Biochemist: I'd like to start with the surface the binder covers. The target is a UspA domain-containing protein from Thermoprotei, and the sequence may be only one domain of it. The covered face joins a greasy patch, made by strand edges and nearby loops, to a helix rich in charged residues. The binder is a 69-residue minibinder that lays a long helix and a strand across this face.
Target sequence: MFKKILVAYDGSDHAARALDIGIDLAKRYEAKLDIVEVVDTAALLGMGVAPIPGEVIQQVYNKAKSDINNAKAKAQNQGVKDVEGVVLEGDPATAILEYAGKNGVDLIVTGSRGLSTFKRIILGSVSTKLVQEAKIPVLVVK
Starting binder: SFENMTEEEVKEQAKAFLRAAAEIIKEKGLEDEVEVIFFYGESGLAAKLEFDSDGDVVEISDENVKELN

Structure prediction before any mutation:
Amino acid sequence: MFKKILVAYDGSDHAARALDIGIDLAKRYEAKLDIVEVVDTAALLGMGVAPIPGEVIQQVYNKAKSDINNAKAKAQNQGVKDVEGVVLEGDPATAILEYAGKNGVDLIVTGSRGLSTFKRIILGSVSTKLVQEAKIPVLVVK
Amino acid sequence: SFENMTEEEVKEQAKAFLRAAAEIIKEKGLEDEVEVIFFYGESGLAAKLEFDSDGDVVEISDENVKELN
Repeated sequence: MFKKILVAYDGSDHAARALDIGIDLAKRYEAKLDIVEVVDTAALLGMGVAPIPGEVIQQVYNKAKSDINNAKAKAQNQGVKDVEGVVLEGDPATAILEYAGKNGVDLIVTGSRGLSTFKRIILGSVSTKLVQEAKIPVLVVK
Repeated sequence: SFENMTEEEVKEQAKAFLRAAAEIIKEKGLEDEVEVIFFYGESGLAAKLEFDSDGDVVEISDENVKELN
């Protein structure tokens, strides 16, 4: 059914749950797995009162690379044969959607701090944008 | 989107997928710690997993995603 699954990852507990589910889905469907973290450069620049030192920007990238390397290793250790880890830049939802379209992704798996009520689903801002704008299915894990 | 698929075909694929996800959640013992919501892309439909006291899937509900928030 799915041939390439994207997991949106940021090292949070919600993202870790999404990763665990995404890994097992990739194994079940024998799908390729892309684990993606976005460095939100607009949010960094939007702090905007002064230039952000290059060391801070590099530390954010190094953290994202470390997150991705650890997540990729976990997927490999659990038996996903075709896994890639990718660090992107920009607005998280926009970057994920652009990547998904260019790379033939057919499922996005993401974590959210959303609140579910009896008749309503409440999502975080990134998850809301993904759900509203994706042309492919989105699986949200709380 | 599931291009070239009817709304009913999308729902059937989504339900099969959610059952597979439910098996994974149950295997990991996470029934009480996660909520899983599947969005059908452009169709505006969402499905949510529900579990009973034995950890079995009780319900896959359909909701209109345009009514979020």
How far can we trust what follows?

Structural biologist: Every structure and every binding outcome here is a computed estimate, and only experiments could confirm it. In the starting model, the binder's helix sends Phe17 into a pocket formed by the target's Phe2, Leu25, Tyr29, Leu107 and Leu139. Further along, binder Glu23 and Lys28 pair with target Arg28 and Asp24. The binder's strand, residues 35 to 39, runs beside target residues 138 to 142.

Biochemist: The first mutant carries F17Y, in the middle of the binder's helix. What does the added hydroxyl do?

Structural biologist: It is predicted to bind more weakly, so the starting design remains the incumbent. Phe17 fills that greasy pocket, whereas the model can't place Tyr17 with confidence. A likely reason is that the hydroxyl brings polarity into a mostly nonpolar setting.

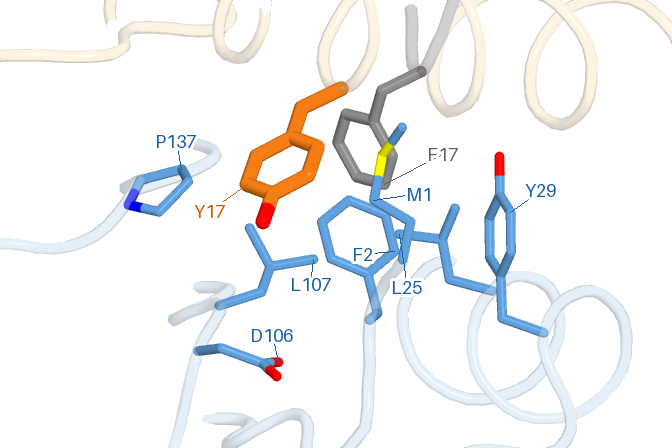
F17Y on the binder, with the old side chain in gray, the new one in orange and target residues including Phe2, Leu25, Tyr29 and Leu107 in blue. The close-ups each come from a single predicted structure, whose polar contacts are dashed; some don't hold up in repeat predictions, and the text doesn't count them.

Biochemist: Next, F2M and I25F together. Position 2 is in the binder's leading loop, and position 25 is on the helix.

Structural biologist: The model sees no real difference in binding, and the incumbent stays. Binder Phe2 rests against the target's own Phe2 and Pro137, and Met2 holds no lasting contact there. Phe25 still touches target Ile21, as Ile25 does. Perhaps one nonpolar side chain simply stands in for another at position 25, but the pair was tested only together.

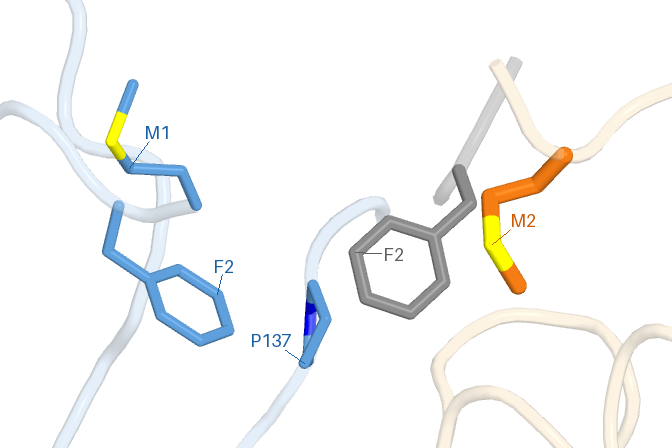
F2M on the binder, beside target Met1, Phe2 and Pro137.

Biochemist: The third mutant has F17Y again, now with E42D in the loop after the strand. Does the company matter?

Structural biologist: This mutant is predicted to bind about as well as the incumbent, which is not replaced. Tyr17 is now placed, but it touches only target Phe2 and Leu107, fewer partners than Phe17 has. Asp42 keeps the salt bridge to target Lys135 and adds a backbone hydrogen bond with Ala134. That extra bond may offset the thinner packing, though the contacts can't prove it. The case against tyrosine is therefore less certain than the first mutant suggested.

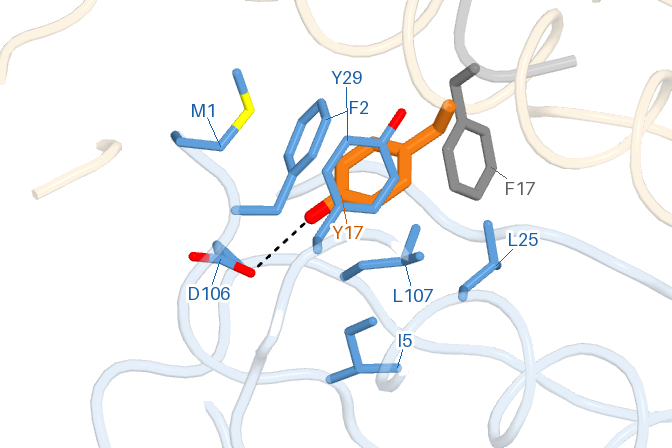
F17Y in the mutant that also carries E42D, with target Phe2, Leu25, Tyr29 and Leu107 among the residues drawn.

Biochemist: Then E35G, at the start of the binder's strand, which removes a charged side chain altogether.

Structural biologist: Binding is predicted to be essentially unchanged, so the incumbent holds. Glu35 lies against target Lys142 and shares a backbone hydrogen bond with it. Gly35 loses that bond and makes only slight contact. Elsewhere, the side chain of binder Asn69 picks up hydrogen bonds to Thr128 and to the backbone of Leu123 on the target, which may make up for the loss.

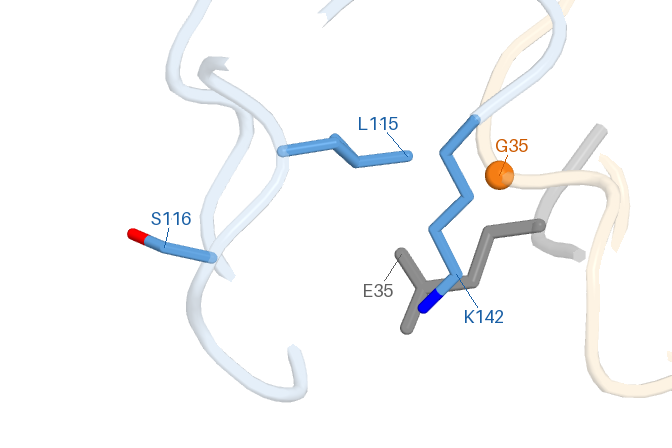
E35G on the binder, near target Leu115, Ser116 and Lys142.

Biochemist: The next mutant pairs N4G, in the leading loop, with Q13E, early in the helix.

Structural biologist: It is predicted to bind more tightly and becomes the incumbent, so Gly4 and Glu13 are carried forward. The contacts don't explain why. Asn4 had no steady partner on the target and Gly4 has none either, while Gln13 only grazed target Met1 and Glu13 loses even that. The benefit could lie within the binder itself, but nothing here shows it, and the two mutations can't be separated.

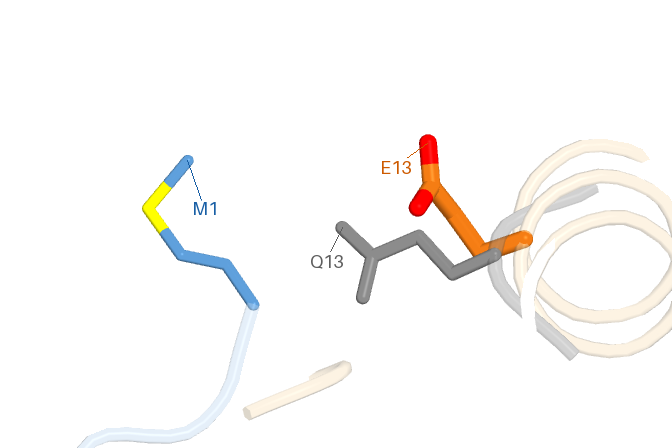
Q13E on the binder, near target Met1.

Biochemist: Now I25Y on the helix, with N69P at the very end of the chain.

Structural biologist: This is a large predicted loss, and the incumbent is kept. Ile25 packs against target Ile21, and Asn69 sits lightly near Ile121, Ile122, Leu123 and Thr128. In the mutant neither new residue has a trustworthy position. Tyrosine is bulkier and more polar than isoleucine, and proline is stiffer than asparagine, so either could be at fault. Phe25 was tolerated earlier, which makes size alone a poor explanation for Tyr25.

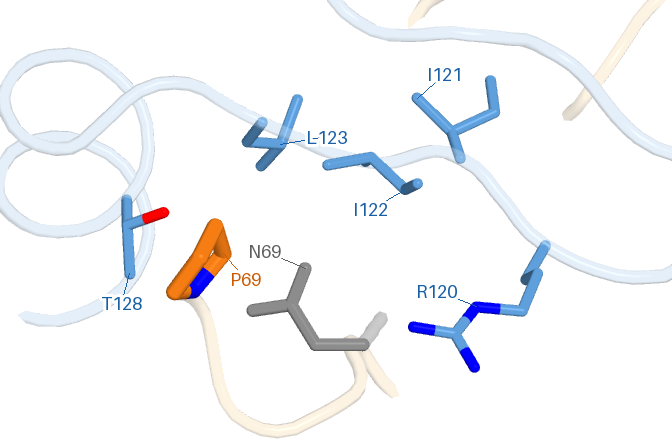
N69P, with the mutant laid onto the earlier design's pose, near target Arg120, Ile121, Ile122, Leu123 and Thr128.

Biochemist: What about G41K on its own, in the loop just past the binder's strand?

Structural biologist: By the model, this mutant is more likely to bind, and it takes over as the incumbent with Lys41. Gly41 had only a loose brush with target Ala134, Ile136 and Pro137. Lys41 packs against Gln132, probably because its long side chain can reach a surface that glycine, having none, cannot. Nearby, binder Tyr40 now rests on target Ile136, and the backbone of binder Glu33 hydrogen-bonds to Arg17. Since this mutation was made alone, the predicted gain belongs to it.

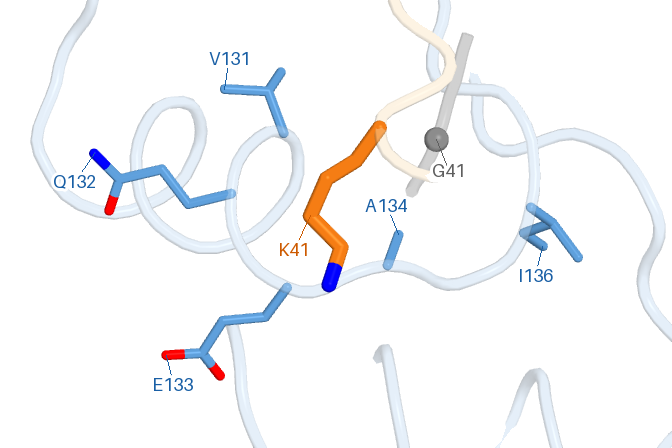
G41K on the binder, with target Val131, Gln132, Glu133, Ala134 and Ile136.

Biochemist: The following mutant changes two residues where the strand begins: E33P and E35Q.

Structural biologist: It is predicted to bind far more weakly, and the incumbent stays. Pro33 loses the backbone hydrogen bond to target Arg17. Gln35 keeps its backbone pairing with Lys142 but gives up the side-chain hydrogen bonds Glu35 made with Ser116. Proline's rigidity is a plausible culprit, especially as losing the Glu35 side chain cost little in E35G. That glycine was tried in an earlier background, however, so the blame isn't settled.

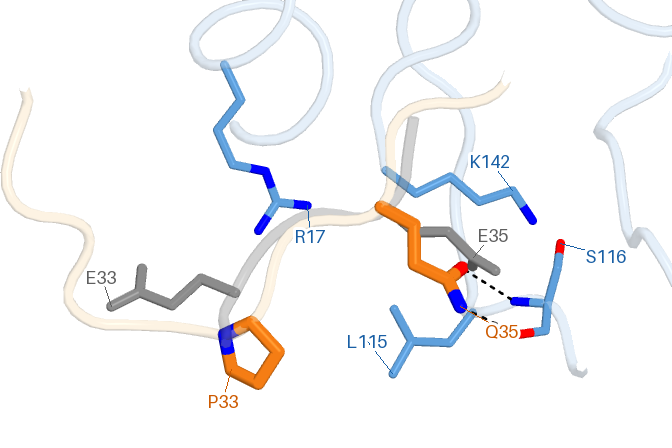
E33P and E35Q on the binder, with target Arg17, Leu115, Ser116 and Lys142.

Biochemist: Back to the helix, with F17L and A20V together. Position 20 lies one turn further along from 17.

Structural biologist: The pair brings a predicted gain in binding, and the incumbent now carries Leu17 and Val20. Leu17 still packs on target Phe2, Leu25, Tyr29 and Leu107, giving up only Leu139. Ala20 touched Arg28 alone, while Val20 reaches Tyr29 as well. A reasonable inference is that both side chains stay nonpolar and the larger one at 20 covers more of the target. Neither was tested alone, so they share the credit.

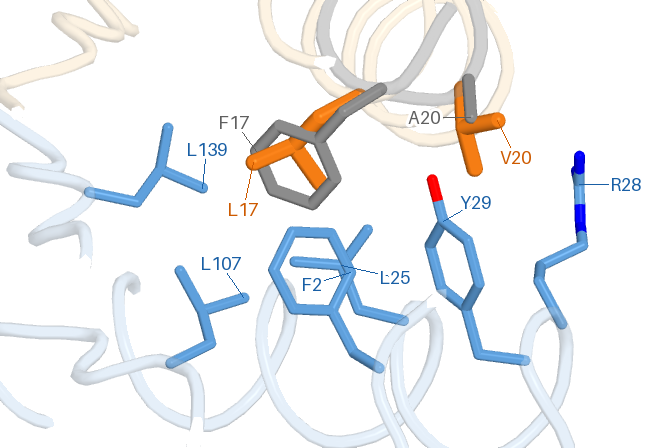
F17L and A20V on the binder, with target Phe2, Leu25, Arg28, Tyr29, Leu107 and Leu139.

Biochemist: Near the helix's end, K28R swaps one positive charge for another.

Structural biologist: The predicted binding hardly moves, and the incumbent is retained. Lys28 packs on target Asp20 and forms a salt bridge with Asp24. Arg28 bridges both aspartates and adds a hydrogen bond to Gln78. Both residues supply the positive charge that this acidic spot favors, which may be why the additional contacts don't show up as stronger predicted binding.

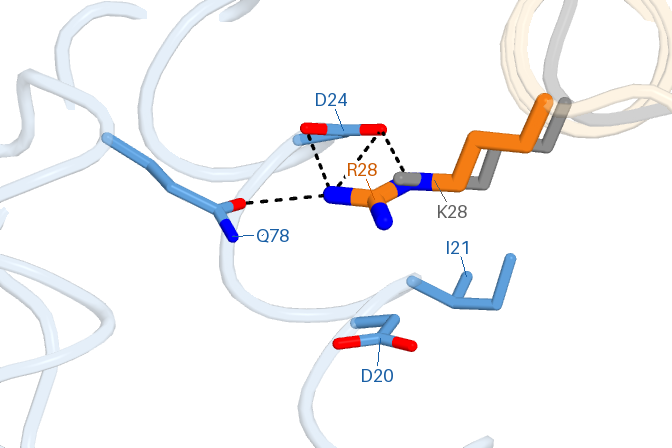
K28R on the binder, with target Asp20, Ile21, Asp24 and Gln78.

Biochemist: Next come E27R, beside that lysine, and V34M, in the loop leading into the strand.

Structural biologist: By the model, this mutant is neither more nor less likely to bind, so nothing is carried forward. Glu27 forms a salt bridge with target Arg28, and Arg27, with its charge reversed, finds no steady partner. Met34 packs on target Arg17 and Ile21, where Val34 made only light contact. The longer nonpolar side chain may compensate for the lost bridge, but the pair can't tell us.

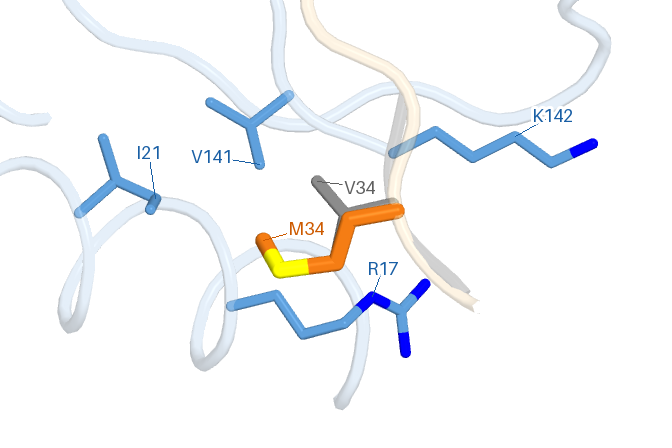
V34M on the binder, with target Arg17, Ile21, Val141 and Lys142.

Biochemist: Then E27F alone, replacing the charge with an aromatic ring.

Structural biologist: Here too the prediction is level with the incumbent, which stays. Phe27 loses the salt bridge to target Arg28 and settles against nothing. Since the predicted binding survives, that bridge probably contributes little, perhaps because binder Glu23 also pairs with Arg28.

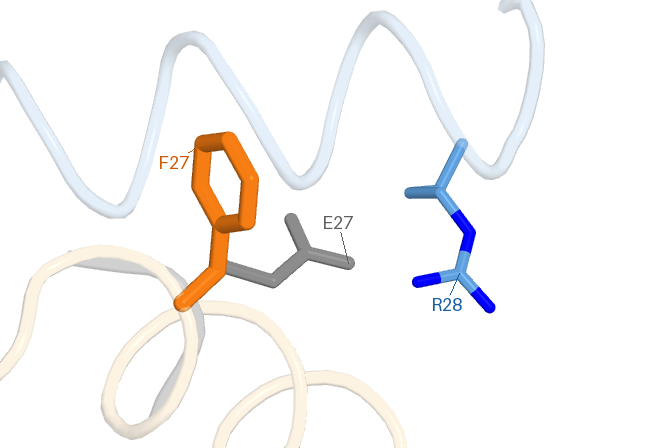
E27F on the binder, near target Arg28.

Biochemist: The next mutant joins E13H, early in the helix, with F38Y, in the strand.

Structural biologist: It is predicted to bind more weakly, leaving the incumbent in place. His13 actually gains packing on target Met1 and Phe2, and Tyr38 stays on Pro137 as Phe38 did. Around them, binder Phe2 lets go of the target's Phe2, and Glu35 loses its hydrogen bond to Ser116. The direct contacts don't account for the loss, and it can't be pinned on either mutation.

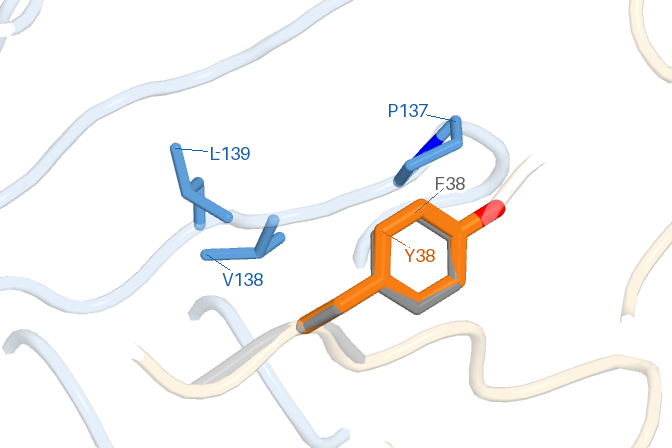
F38Y on the binder, with target Pro137, Val138 and Leu139.

Biochemist: K28R returns, this time with V36I in the strand.

Structural biologist: The two together leave predicted binding where it was, and the incumbent is unchanged. Arg28 repeats its bridges to target Asp20 and Asp24 and its hydrogen bond to Gln78. Ile36 keeps Val36's contact with Leu139 and adds Ile21. One more carbon on a nonpolar side chain seems to be accepted here without a visible benefit.

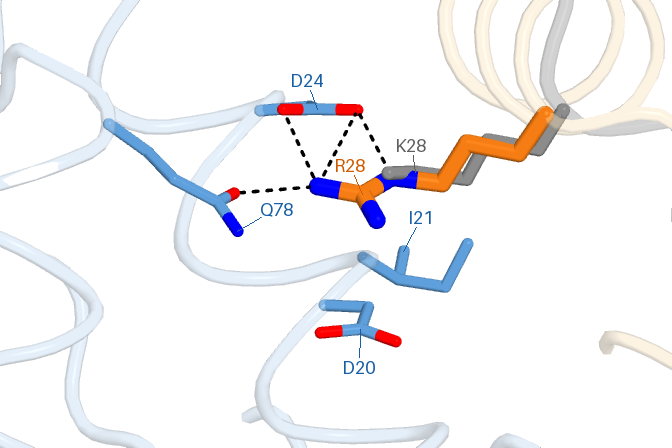
K28R in the mutant that also carries V36I, with target Asp20, Ile21, Asp24 and Gln78.

Biochemist: And E42M with K66Q, two loop positions that each lose a charge?

Structural biologist: There is no meaningful predicted change, so the incumbent stands. Met42 still packs on target Lys135, as Glu42 does. Gln66 remains against Arg120 and keeps its backbone pairing with Ile121, adding Leu123. Lys66 and Arg120 are both positive, so the lysine's charge was unlikely to be helping.

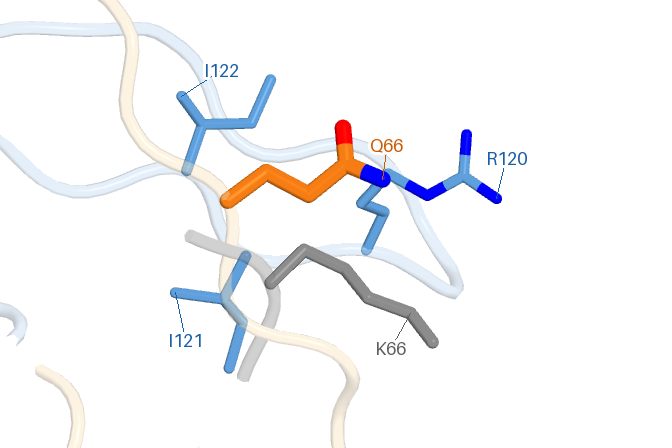
K66Q, with the old binder laid onto the new pose, near target Arg120, Ile121 and Ile122.

Biochemist: One more at position 27: E27Q, which keeps the shape but drops the charge.

Structural biologist: This mutant is predicted to match the incumbent, not to beat it. Gln27 trades the salt bridge with target Arg28 for a hydrogen bond. Alongside Arg27 and Phe27, it suggests that position 27 is undemanding.

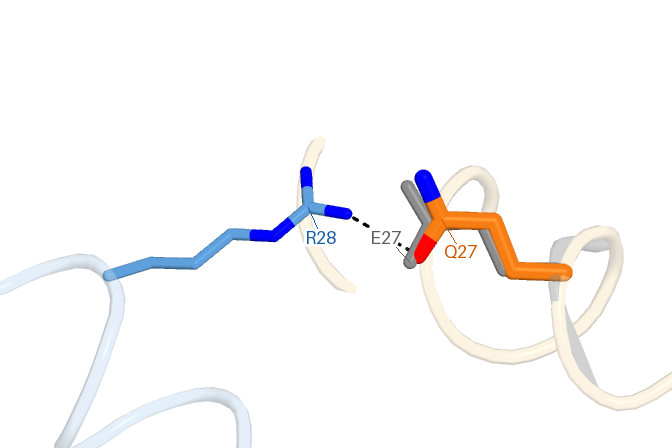
E27Q on the binder, near target Arg28.

Biochemist: Which design is the best overall, and how does it compare with the start?

Structural biologist: It is the incumbent carrying N4G, Q13E, F17L, A20V and G41K. It is predicted to bind far more tightly than the starting design, and its modelled interface is confident.
Best design: SFEGMTEEEVKEEAKALLRVAAEIIKEKGLEDEVEVIFFYKESGLAAKLEFDSDGDVVEISDENVKELN

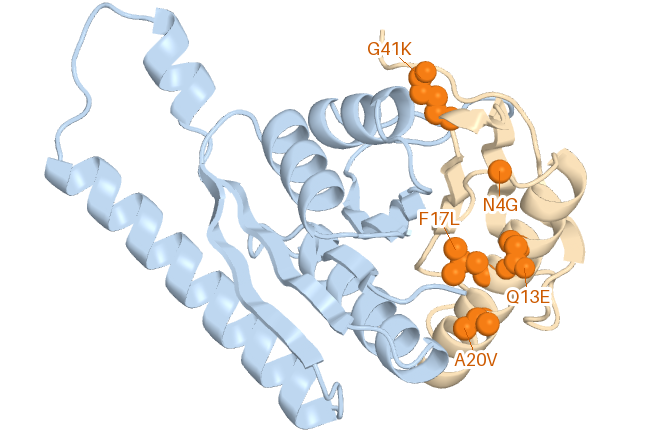
The whole final complex, with the target in pale blue, the binder in pale orange and the side chains that differ from the start as orange spheres.

Biochemist: So what does this target want from a binder?

Structural biologist: The predictions favor nonpolar side chains facing the greasy patch. Leucine at 17 with valine at 20 suits target Phe2, Leu25 and Tyr29, while tyrosine at 17 is doubtful: a loss alone, neutral beside E42D. In the strand, Phe39 packs on target Ile121, Leu123, Val131 and Val140, and the backbone pairs with target residues 138, 140 and 142. Phe38 is best left alone, since its one replacement came with a loss, though E13H was there too.

At position 28, a positive charge meets target Asp20 and Asp24, and lysine and arginine serve equally well. At 41, a long lysine is favored over glycine. Position 27 accepts Glu, Gln, Arg or Phe, so it is a poor place to look for gains. Gly4 and Glu13 helped as a pair for reasons the contacts don't reveal.

As for what to avoid, the large predicted losses came with proline at 33 or 69, each time beside another mutation, Q35 or Y25. Proline at those two sites and tyrosine at 25 are therefore risks, not proven faults.